Minibinder design against a DUF4262 domain-containing protein from Bacteroidota

Target sequence: MREQHKQDYFQQVDQNIRNHGYHITFVLADESPSYCYSTGIFKSFNIPEIFISSLPKNLSFDLVDSYVQLFKNAESIPLETKIPNLTSRFPVYLIEVPTPNLMDYALSSVRFYGSEEYKYLQIVYPDTKGNFPNEVGYNYDQEIMGIFKK

Starting binder, 72 residues: MYTEEELEAIRERLARIVREELPEAVRETASARVEERGEGRLALYYSFFYDPAHREEIERGAEILERFYRSV

Predicted starting complex, target first:
């Protein structure tokens, strides 16, 4: 039954959040950039959820896990400054994303929280030349869901 | 582009893949489903709990799911 498949899917999301603190979803669609997002980080650790656009799956999983491990006990999260140690490959920014901007993207979080109480940050990464989306010559297809400057 | 019967067959096949065809080490945390998106195309949603000890199995499981997605 169609509804049973959907229920089974979300029951696994709930189980992963109970057992491991959070759930990571990767999404592919032919006509748009892939993306990855977390569900449960906000409930479990009282820090924002993570959204990543267009990055390969293993690197996306690594970045979300590194974010959780680095910040789950932190008093604050640096915004609008480069973070050099989330991965050894490149620095990233964490930017705030208004929850409504991800309502059509982070469907597991929409269902899991049942309200707009949760918060998201997006990991913003550079292209192969080290340029970020606000820089001349940037040529990656990363979709920016919040306000990114400098 | 997809009838309801075609979608149900795709969903049932995907559910079987998750239960029976993924590497055994990652089945317990794996989930996947498809949803229609704009212009009648499908999106694939999949996830695993990330456990570095099973990184290779996670990669293989994701490749199985993505190969199925490209086939439909």
């Amino acid at each position: 039954m169609r509804e049973q498949h959907k229920q089974d899917y979300f029951q696994q999301v709930d189980q992963n959040i109970r057992n491991h603190g959070y759930h990571i979803t990767f999404v592919l669609a032919d006509e748009s950039p892939s993306y990855c997002y977390s569900t449960g980080i906000f409930k479990s650790f009282n820090i924002p959820e993570i959204f990543i656009s267009s990055l390969p799956k293993n690197l996306s999983f690594d970045l979300v896990d590194s974010y959780v491990q680095l910040f789950k006990n932190a008093e604050s999260i640096p915004l609008e400054t480069k973070i050099p140690n989330l991965t050894s490959r490149f620095p990233v920014y964490l930017i705030e994303v208004p929850t409504p901007n991800l309502m059509d993207y982070a469907l597991s979080s929409v269902r899991f929280y049942g309200s707009e109480e949760y918060k998201y940050l997006q990991i913003v990464y550079p292209d192969t030349k080290g340029n970020f989306p606000n820089e001349v010559g940037y040529n990656y297809d990363q979709e920016i869901m919040g306000i990114f400057k400098k | 582009m997809y009838t309801e019967e075609e979608l149900e067959a795709i969903r049932e096949r995907l559910a079987r893949i998750v239960r029976e065809e993924l590497p055994e080490a990652v089945r317990e945390t794996a989930s996947a489903r498809v949803e229609e998106r704009g212009e009648g195309r499908l999106a694939l949603y999949y996830s695993f709990f990330y456990d570095p000890a099973h990184r290779e199995e996670i990669e293989r499981g994701a490749e199985i799911l993505e190969r199925f997605y490209r086939s439909v």

The site centres on an exposed target strand running from His23 to Ala29, which pairs with the binder's second strand. On one side, the target's N-terminal helix presents Tyr9 and Gln12 to a binder loop and the first strand. On the other, a target helix bearing Lys57, Asn58, Phe61 and Asp62 meets the binder's second helix. Nothing here has been assayed: all structures and effects on binding are model predictions.

Design 1. The mutations are p.Ala32Ile/p.Tyr69Leu. Ala32 only grazes target Tyr9, while Tyr69 rests on target Leu28 and hydrogen-bonds to Asp30. With both in the binder, predicted affinity falls, and no reliable pose emerges. Leucine cannot make the tyrosine's side-chain hydrogen bonds and isoleucine may crowd position 32, but the two effects cannot be separated. The starting binder remains the running best.

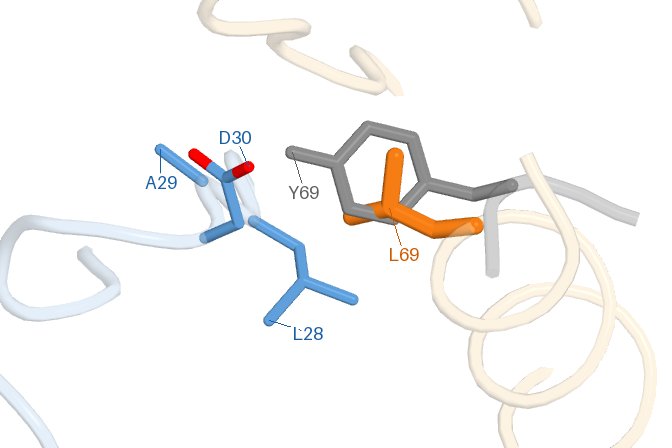
Position 69 in p.Tyr69Leu (old side chain gray, new orange) with target Leu28, Ala29 and Asp30 (blue). Each close-up shows one of several predicted models, with close polar atoms joined by dashes; a bond that most other predictions lack is treated as absent in the text.

Design 2. In p.Glu28Leu/p.Ala32Phe, the grazing Ala32 changes along with Glu28, whose backbone hydrogen-bonds to target Gln12. This binder is likely much looser than the running best, and the model cannot place it with confidence. Both pairs tried so far enlarge Ala32, which hints at limited room there without isolating the cause.

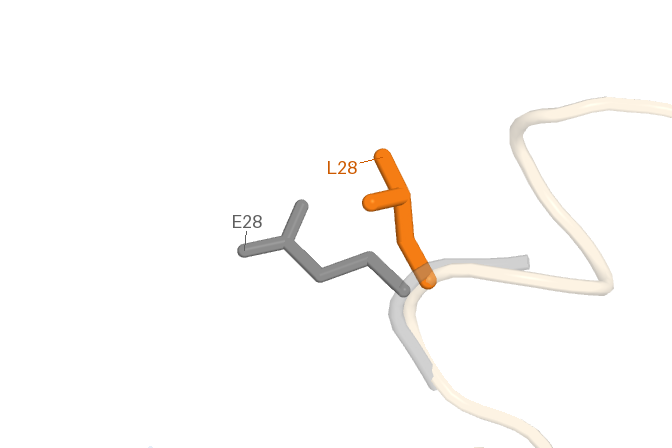
The p.Glu28Leu site, with no target residue near enough to draw.

Design 3. The mutation p.Tyr50Met replaces a loop residue that lies against target Phe61 and Asp65 and hydrogen-bonds to Asp62. Per the model, it probably leaves recognition of the target intact. Met50 contacts target Ile24 and Phe61, so nonpolar packing may make up for the missing hydrogen bond. The running best keeps Tyr50.

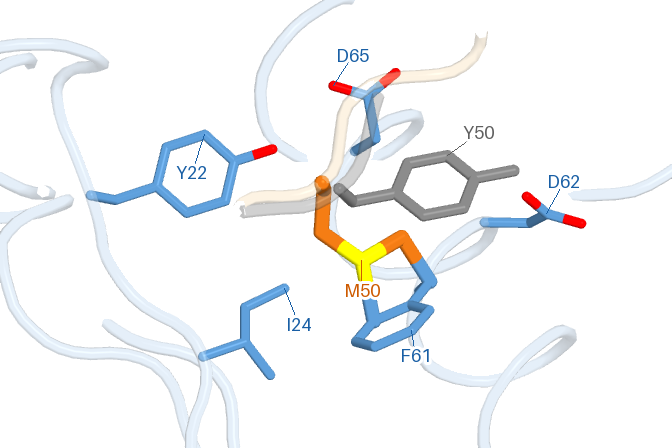
The p.Tyr50Met site with target Ile24, Phe61, Asp62 and Asp65.

Design 4. The mutations are p.Leu44Ala/p.Ala62Val. Leu44 pairs backbone to backbone with target Leu28 and also packs against it, and Ala62 sits against target Lys57. Predicted binding is far worse than that of the running best, with no dependable pose. A smaller residue on the strand could leave a gap, and a branched one on the helix could push against the target.

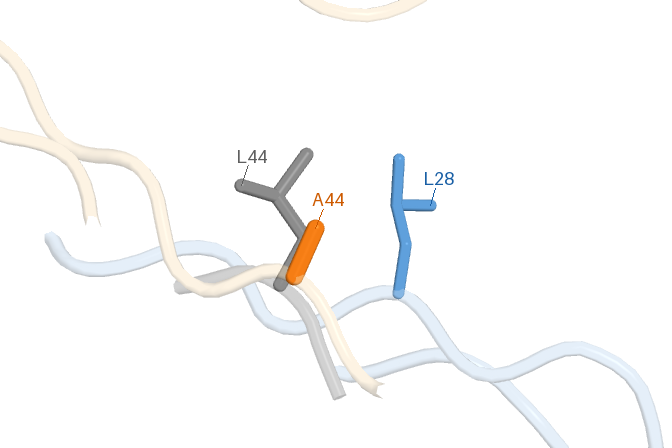
The p.Leu44Ala half of the pair, beside target Leu28.

Design 5. Here p.Leu44Ala is made alone, shortening the side chain that meets target Leu28. Binding is likely to be poorer. Ala44 retains the backbone pairing and some contact with Leu28, but binder Tyr69 loses a hydrogen bond to target Asp30, and new contacts with target Arg2 and Thr25 do not compensate. Leucine's bulk probably steadies this end of the interface. The drop is smaller than in design 4, suggesting that Val62 adds to the cost there.

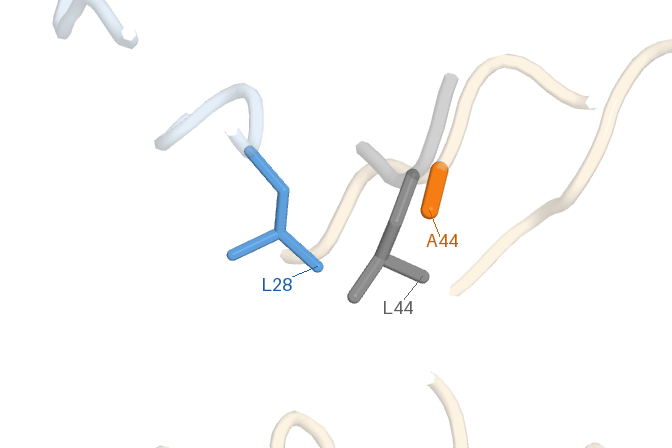
The single mutation p.Leu44Ala beside target Leu28.

Design 6. The mutation p.Arg33Tyr alters a first-strand residue that leans on target Tyr9. With it, predicted affinity rises. Tyr33 lies against His5, Lys6 and Tyr9 of the target's N-terminal helix. An aromatic ring plausibly covers this surface better, and it removes a positive charge from a basic neighbourhood. This design becomes the running best.

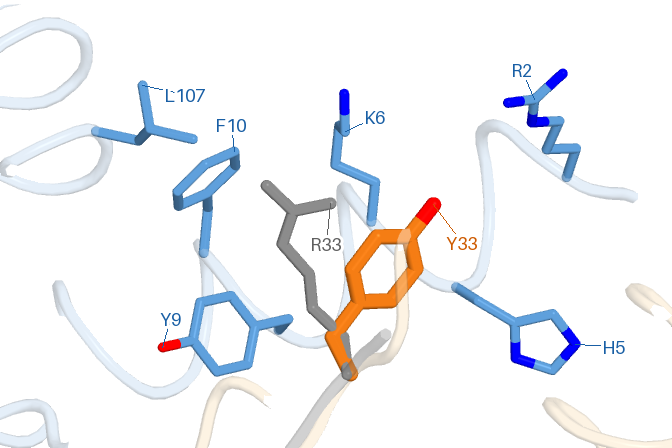
The p.Arg33Tyr site with target His5, Lys6, Tyr9 and their neighbours.

Design 7. In p.Tyr46Glu, the residue replaced both packs on target Phe26 and pairs with its backbone. The binder is likely far looser than the running best, and no trustworthy pose is found. Glutamate can form the same backbone bonds, so the probable cause is the exchange of a ring for a charge against a nonpolar patch.

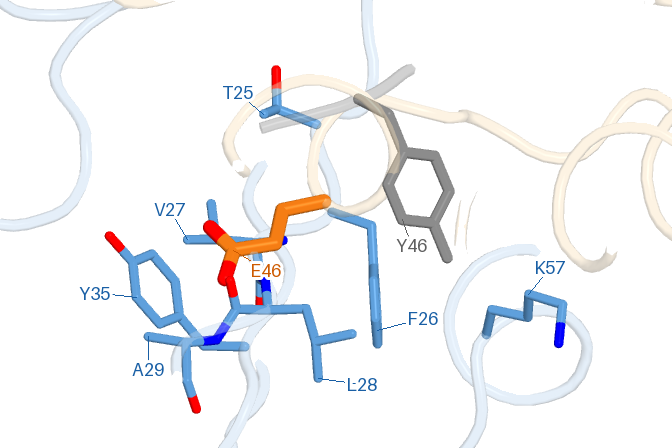
The p.Tyr46Glu variant overlaid on the earlier pose, with target Phe26, Leu28 and Lys57.

Design 8. The mutation p.Arg37His changes a first-strand residue that only brushes target Asp104. Per the model, it probably impairs recognition severely, leaving the placement uncertain. So slight a contact does not explain so large an effect. Arg37 stays.

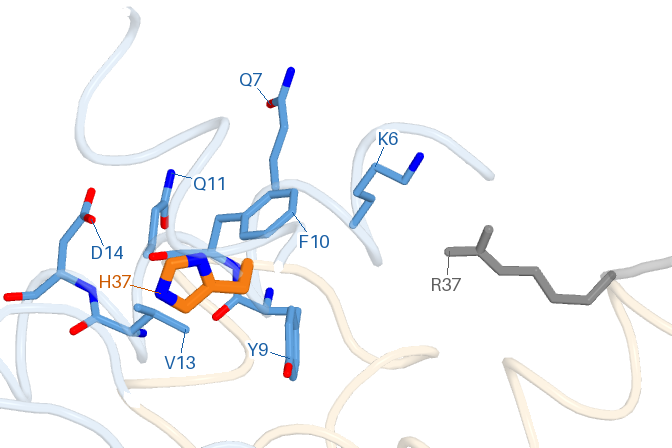
The p.Arg37His variant overlaid on the earlier pose, with target Lys6, Tyr9 and Phe10.

Design 9. Next is p.Ser31Met, at a loop position nestled against target Tyr9 and Gln12. Predicted binding is much worse than that of the running best, and the model settles on no clear complex. A long, flexible side chain may not fit where the loop runs so close to the target helix.

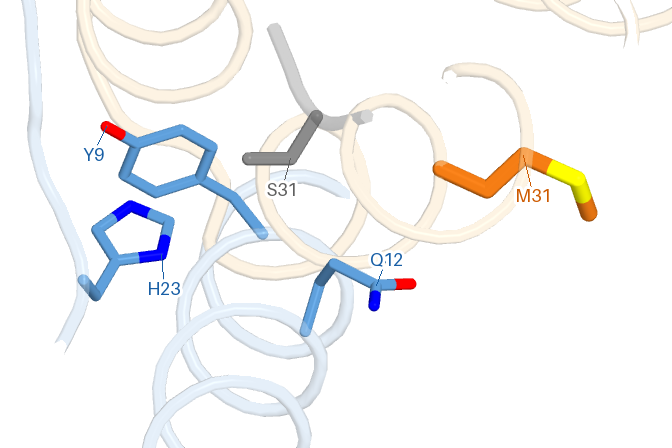
The p.Ser31Met variant overlaid on the earlier pose, with target Tyr9, Gln12 and His23.

Design 10. The mutation p.Phe49Tyr adds a hydroxyl to a ring that rests on target His20. If it is made, binding is likely to be comparable. Tyr49 keeps that contact, while binder Ser47 picks up target Thr25 and binder Ala43 leaves target Ala29. The hydroxyl appears to add little, and Phe49 is retained.

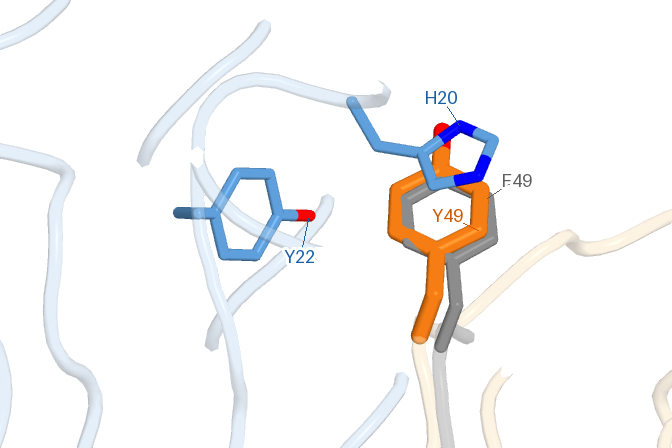
The p.Phe49Tyr site with target His20 and Tyr22.

Design 11. In p.Tyr45Asp, a small acid replaces a ring that touches target Tyr9, Val27 and Leu107. Predicted affinity holds. Asp45 contacts target Thr25 and Val27, and binder Glu12 loses a hydrogen bond to target His5. The ring seems to contribute less than its contacts suggest. The running best is unchanged.

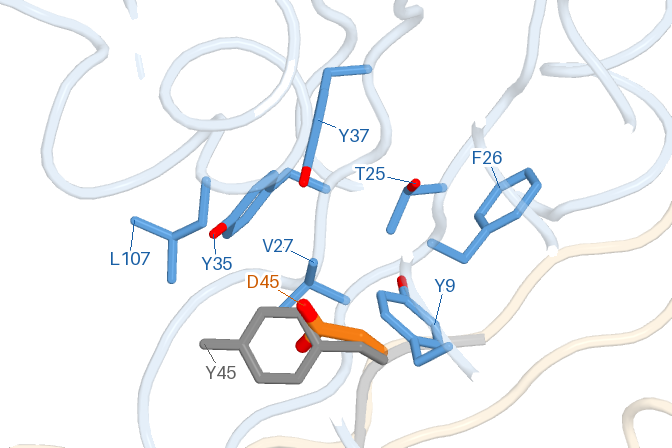
The p.Tyr45Asp site with target Tyr9, Thr25, Val27 and Leu107.

Design 12. The mutation p.Glu4Ala removes a first-helix acid that forms a salt bridge with target Arg2. The binder is likely on par with the running best. Ala4 makes no lasting contact, which suggests that this peripheral ion pair, competing with water, is worth little. The mutation is not carried forward.

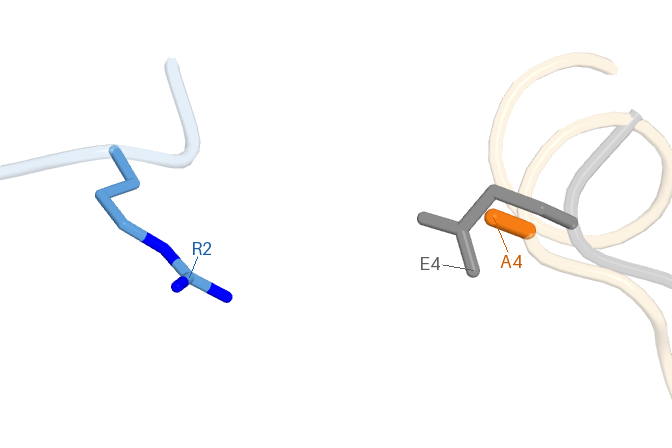
The p.Glu4Ala site with target Arg2.

Design 13. The mutations are p.Ser31Pro/p.Tyr45Ala. Both old residues touch target Tyr9, with Ser31 also meeting Gln12 and Tyr45 meeting Val27 and Leu107. Per the model, the pair probably enhances recognition greatly. Pro31 packs against target Tyr9, Gln12, Val13 and His23, whereas Ala45 only skims the target. Binder Ser47 switches its hydrogen bond from target His23 to the Ile24 backbone, and binder Tyr46 and Arg55 gain hydrogen bonds to target Lys57 and Asn58. Compact proline may stiffen the loop while alanine lets the strand settle closer, but neither is tested alone. Both enter the running best.

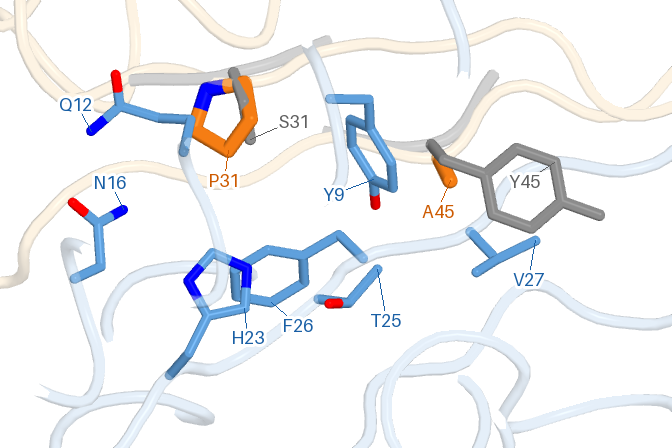
The p.Ser31Pro/p.Tyr45Ala sites with target Tyr9, Gln12, His23, Thr25 and Val27.

Design 14. The mutation p.Arg41Asn replaces a residue that now packs on target Glu31 and forms a salt bridge with it. Predicted binding is far worse than that of the running best. Asn41 hardly reaches target Asp30 and Glu31, and the recently gained hydrogen bonds to Lys57 and Asn58 disappear. This acidic loop seems to need a long, positive partner.

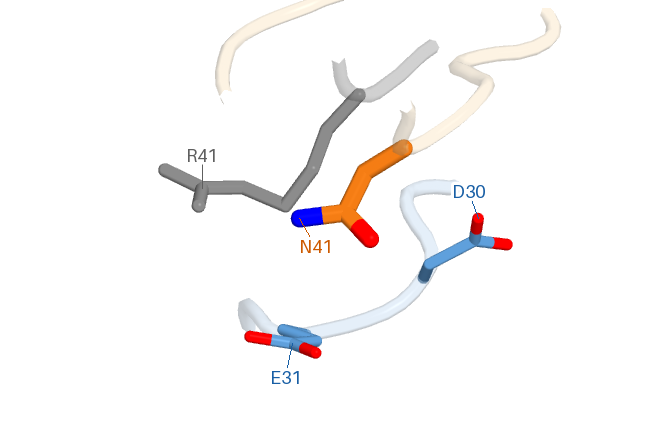
The p.Arg41Asn site with target Asp30 and Glu31.

Design 15. In p.Arg55Tyr, the old helix residue packs on and hydrogen-bonds to target Asn58 and forms a salt bridge with Asp62. Binding is likely to be poorer. Tyr55 still touches Asn58 and hydrogen-bonds to Asp62, but a neutral hydroxyl is probably a weak substitute for the charge pair. Arg55 stays.

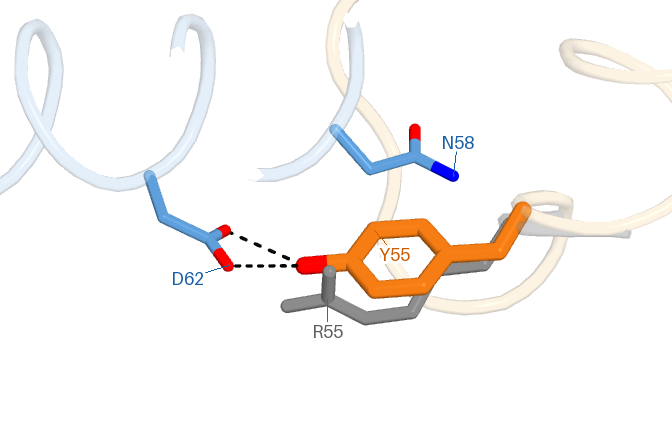
The p.Arg55Tyr site with target Asn58 and Asp62.

Design 16. The mutation p.Leu22Ile changes a loop residue with no persistent target contact. With it, predicted affinity rises. Ile22 also stays clear of the target, but binder Arg11, Glu28 and Thr29 gain contacts with target Arg2, Gln12 and Asn16 respectively, while binder Tyr46 lets go of target Lys57. The effect is presumably indirect, perhaps through the shape of the loop. This design becomes the running best.

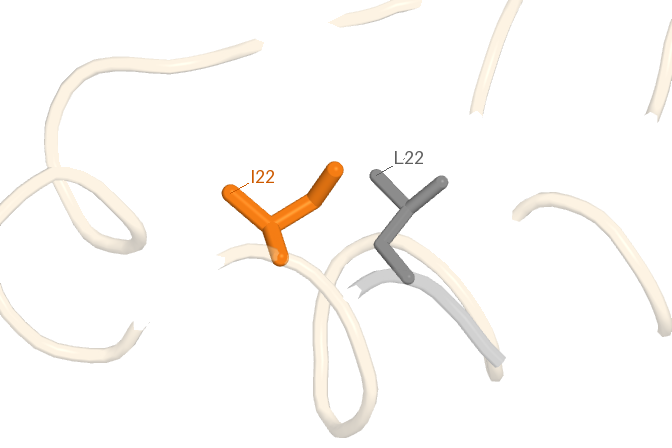
The p.Leu22Ile site, with no target residue within drawing range.

Design 17. The mutations are p.Glu35Ala/p.Arg55Leu. Glu35 forms a salt bridge with target Lys6. Arg55 forms one with target Asp62, lies on Phe61 and hydrogen-bonds to the Asn58 backbone. The binder is likely much looser than the running best. Ala35 has no stable contact and Leu55 only brushes Asn58. Losing both charge pairs is a plausible cause, consistent with design 15, though the share of each is unknown.

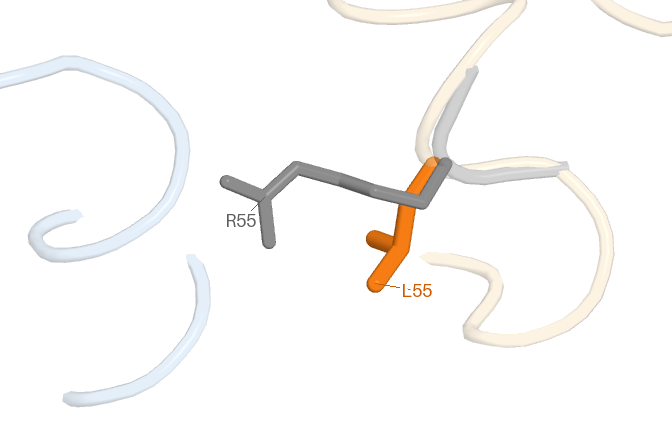
The p.Arg55Leu site, with the old binder overlaid on the new pose and no target residue near enough to draw.

Design 18. The mutation p.Tyr46Arg replaces the ring lying on target Phe26 and Leu28, at a residue whose backbone pairs with Phe26. Per the model, it probably impairs recognition severely, and no convincing pose is found. As with glutamate in design 7, the likely reason is a charged side chain where a ring covered nonpolar surface.

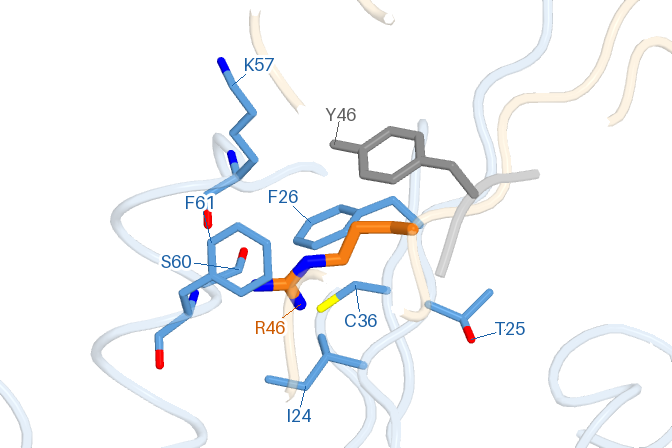
The p.Tyr46Arg variant overlaid on the earlier pose, with target Ile24, Phe26, Lys57 and Phe61.

The best binder overall is design 16, carrying p.Leu22Ile/p.Ser31Pro/p.Arg33Tyr/p.Tyr45Ala. It is predicted to bind far better than the starting binder, and its interface is modelled with confidence.

Final sequence: MYTEEELEAIRERLARIVREEIPEAVRETAPAYVEERGEGRLALAYSFFYDPAHREEIERGAEILERFYRSV

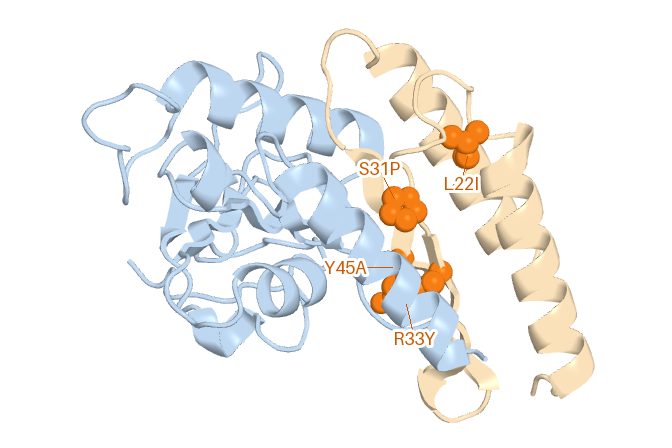
The final complex, with the target pale blue, the binder pale orange and the side chains that differ from the start as orange spheres.

The predictions favor a binder that pairs its strand with the target's: in the final model, binder residues 44, 46, 48 and 50 bond to the backbones of target Leu28, Phe26, Ile24 and Tyr22. Over target Phe26 and Leu28 they favor large, uncharged side chains, namely binder Leu44 and Tyr46. Against the target's N-terminal helix they favor an aromatic residue at binder position 33, and compact Pro31 together with small Ala45. At the edges they favor Arg41 by target Asp30 and Glu31, and Arg55 opposite target Asp62. Away from the interface, isoleucine is preferred to leucine at binder position 22.

Binder positions 4, 49 and 50 tolerate the substitutions tried. The predictions argue against either charge at 46, methionine at 31, alanine at 44, neutral replacements for Arg41 or Arg55 and, for unclear reasons, histidine at 37. Enlarging binder Ala32 or Ala62, or replacing Glu28, Glu35 or Tyr69, also looks risky, although that evidence comes only from paired mutations.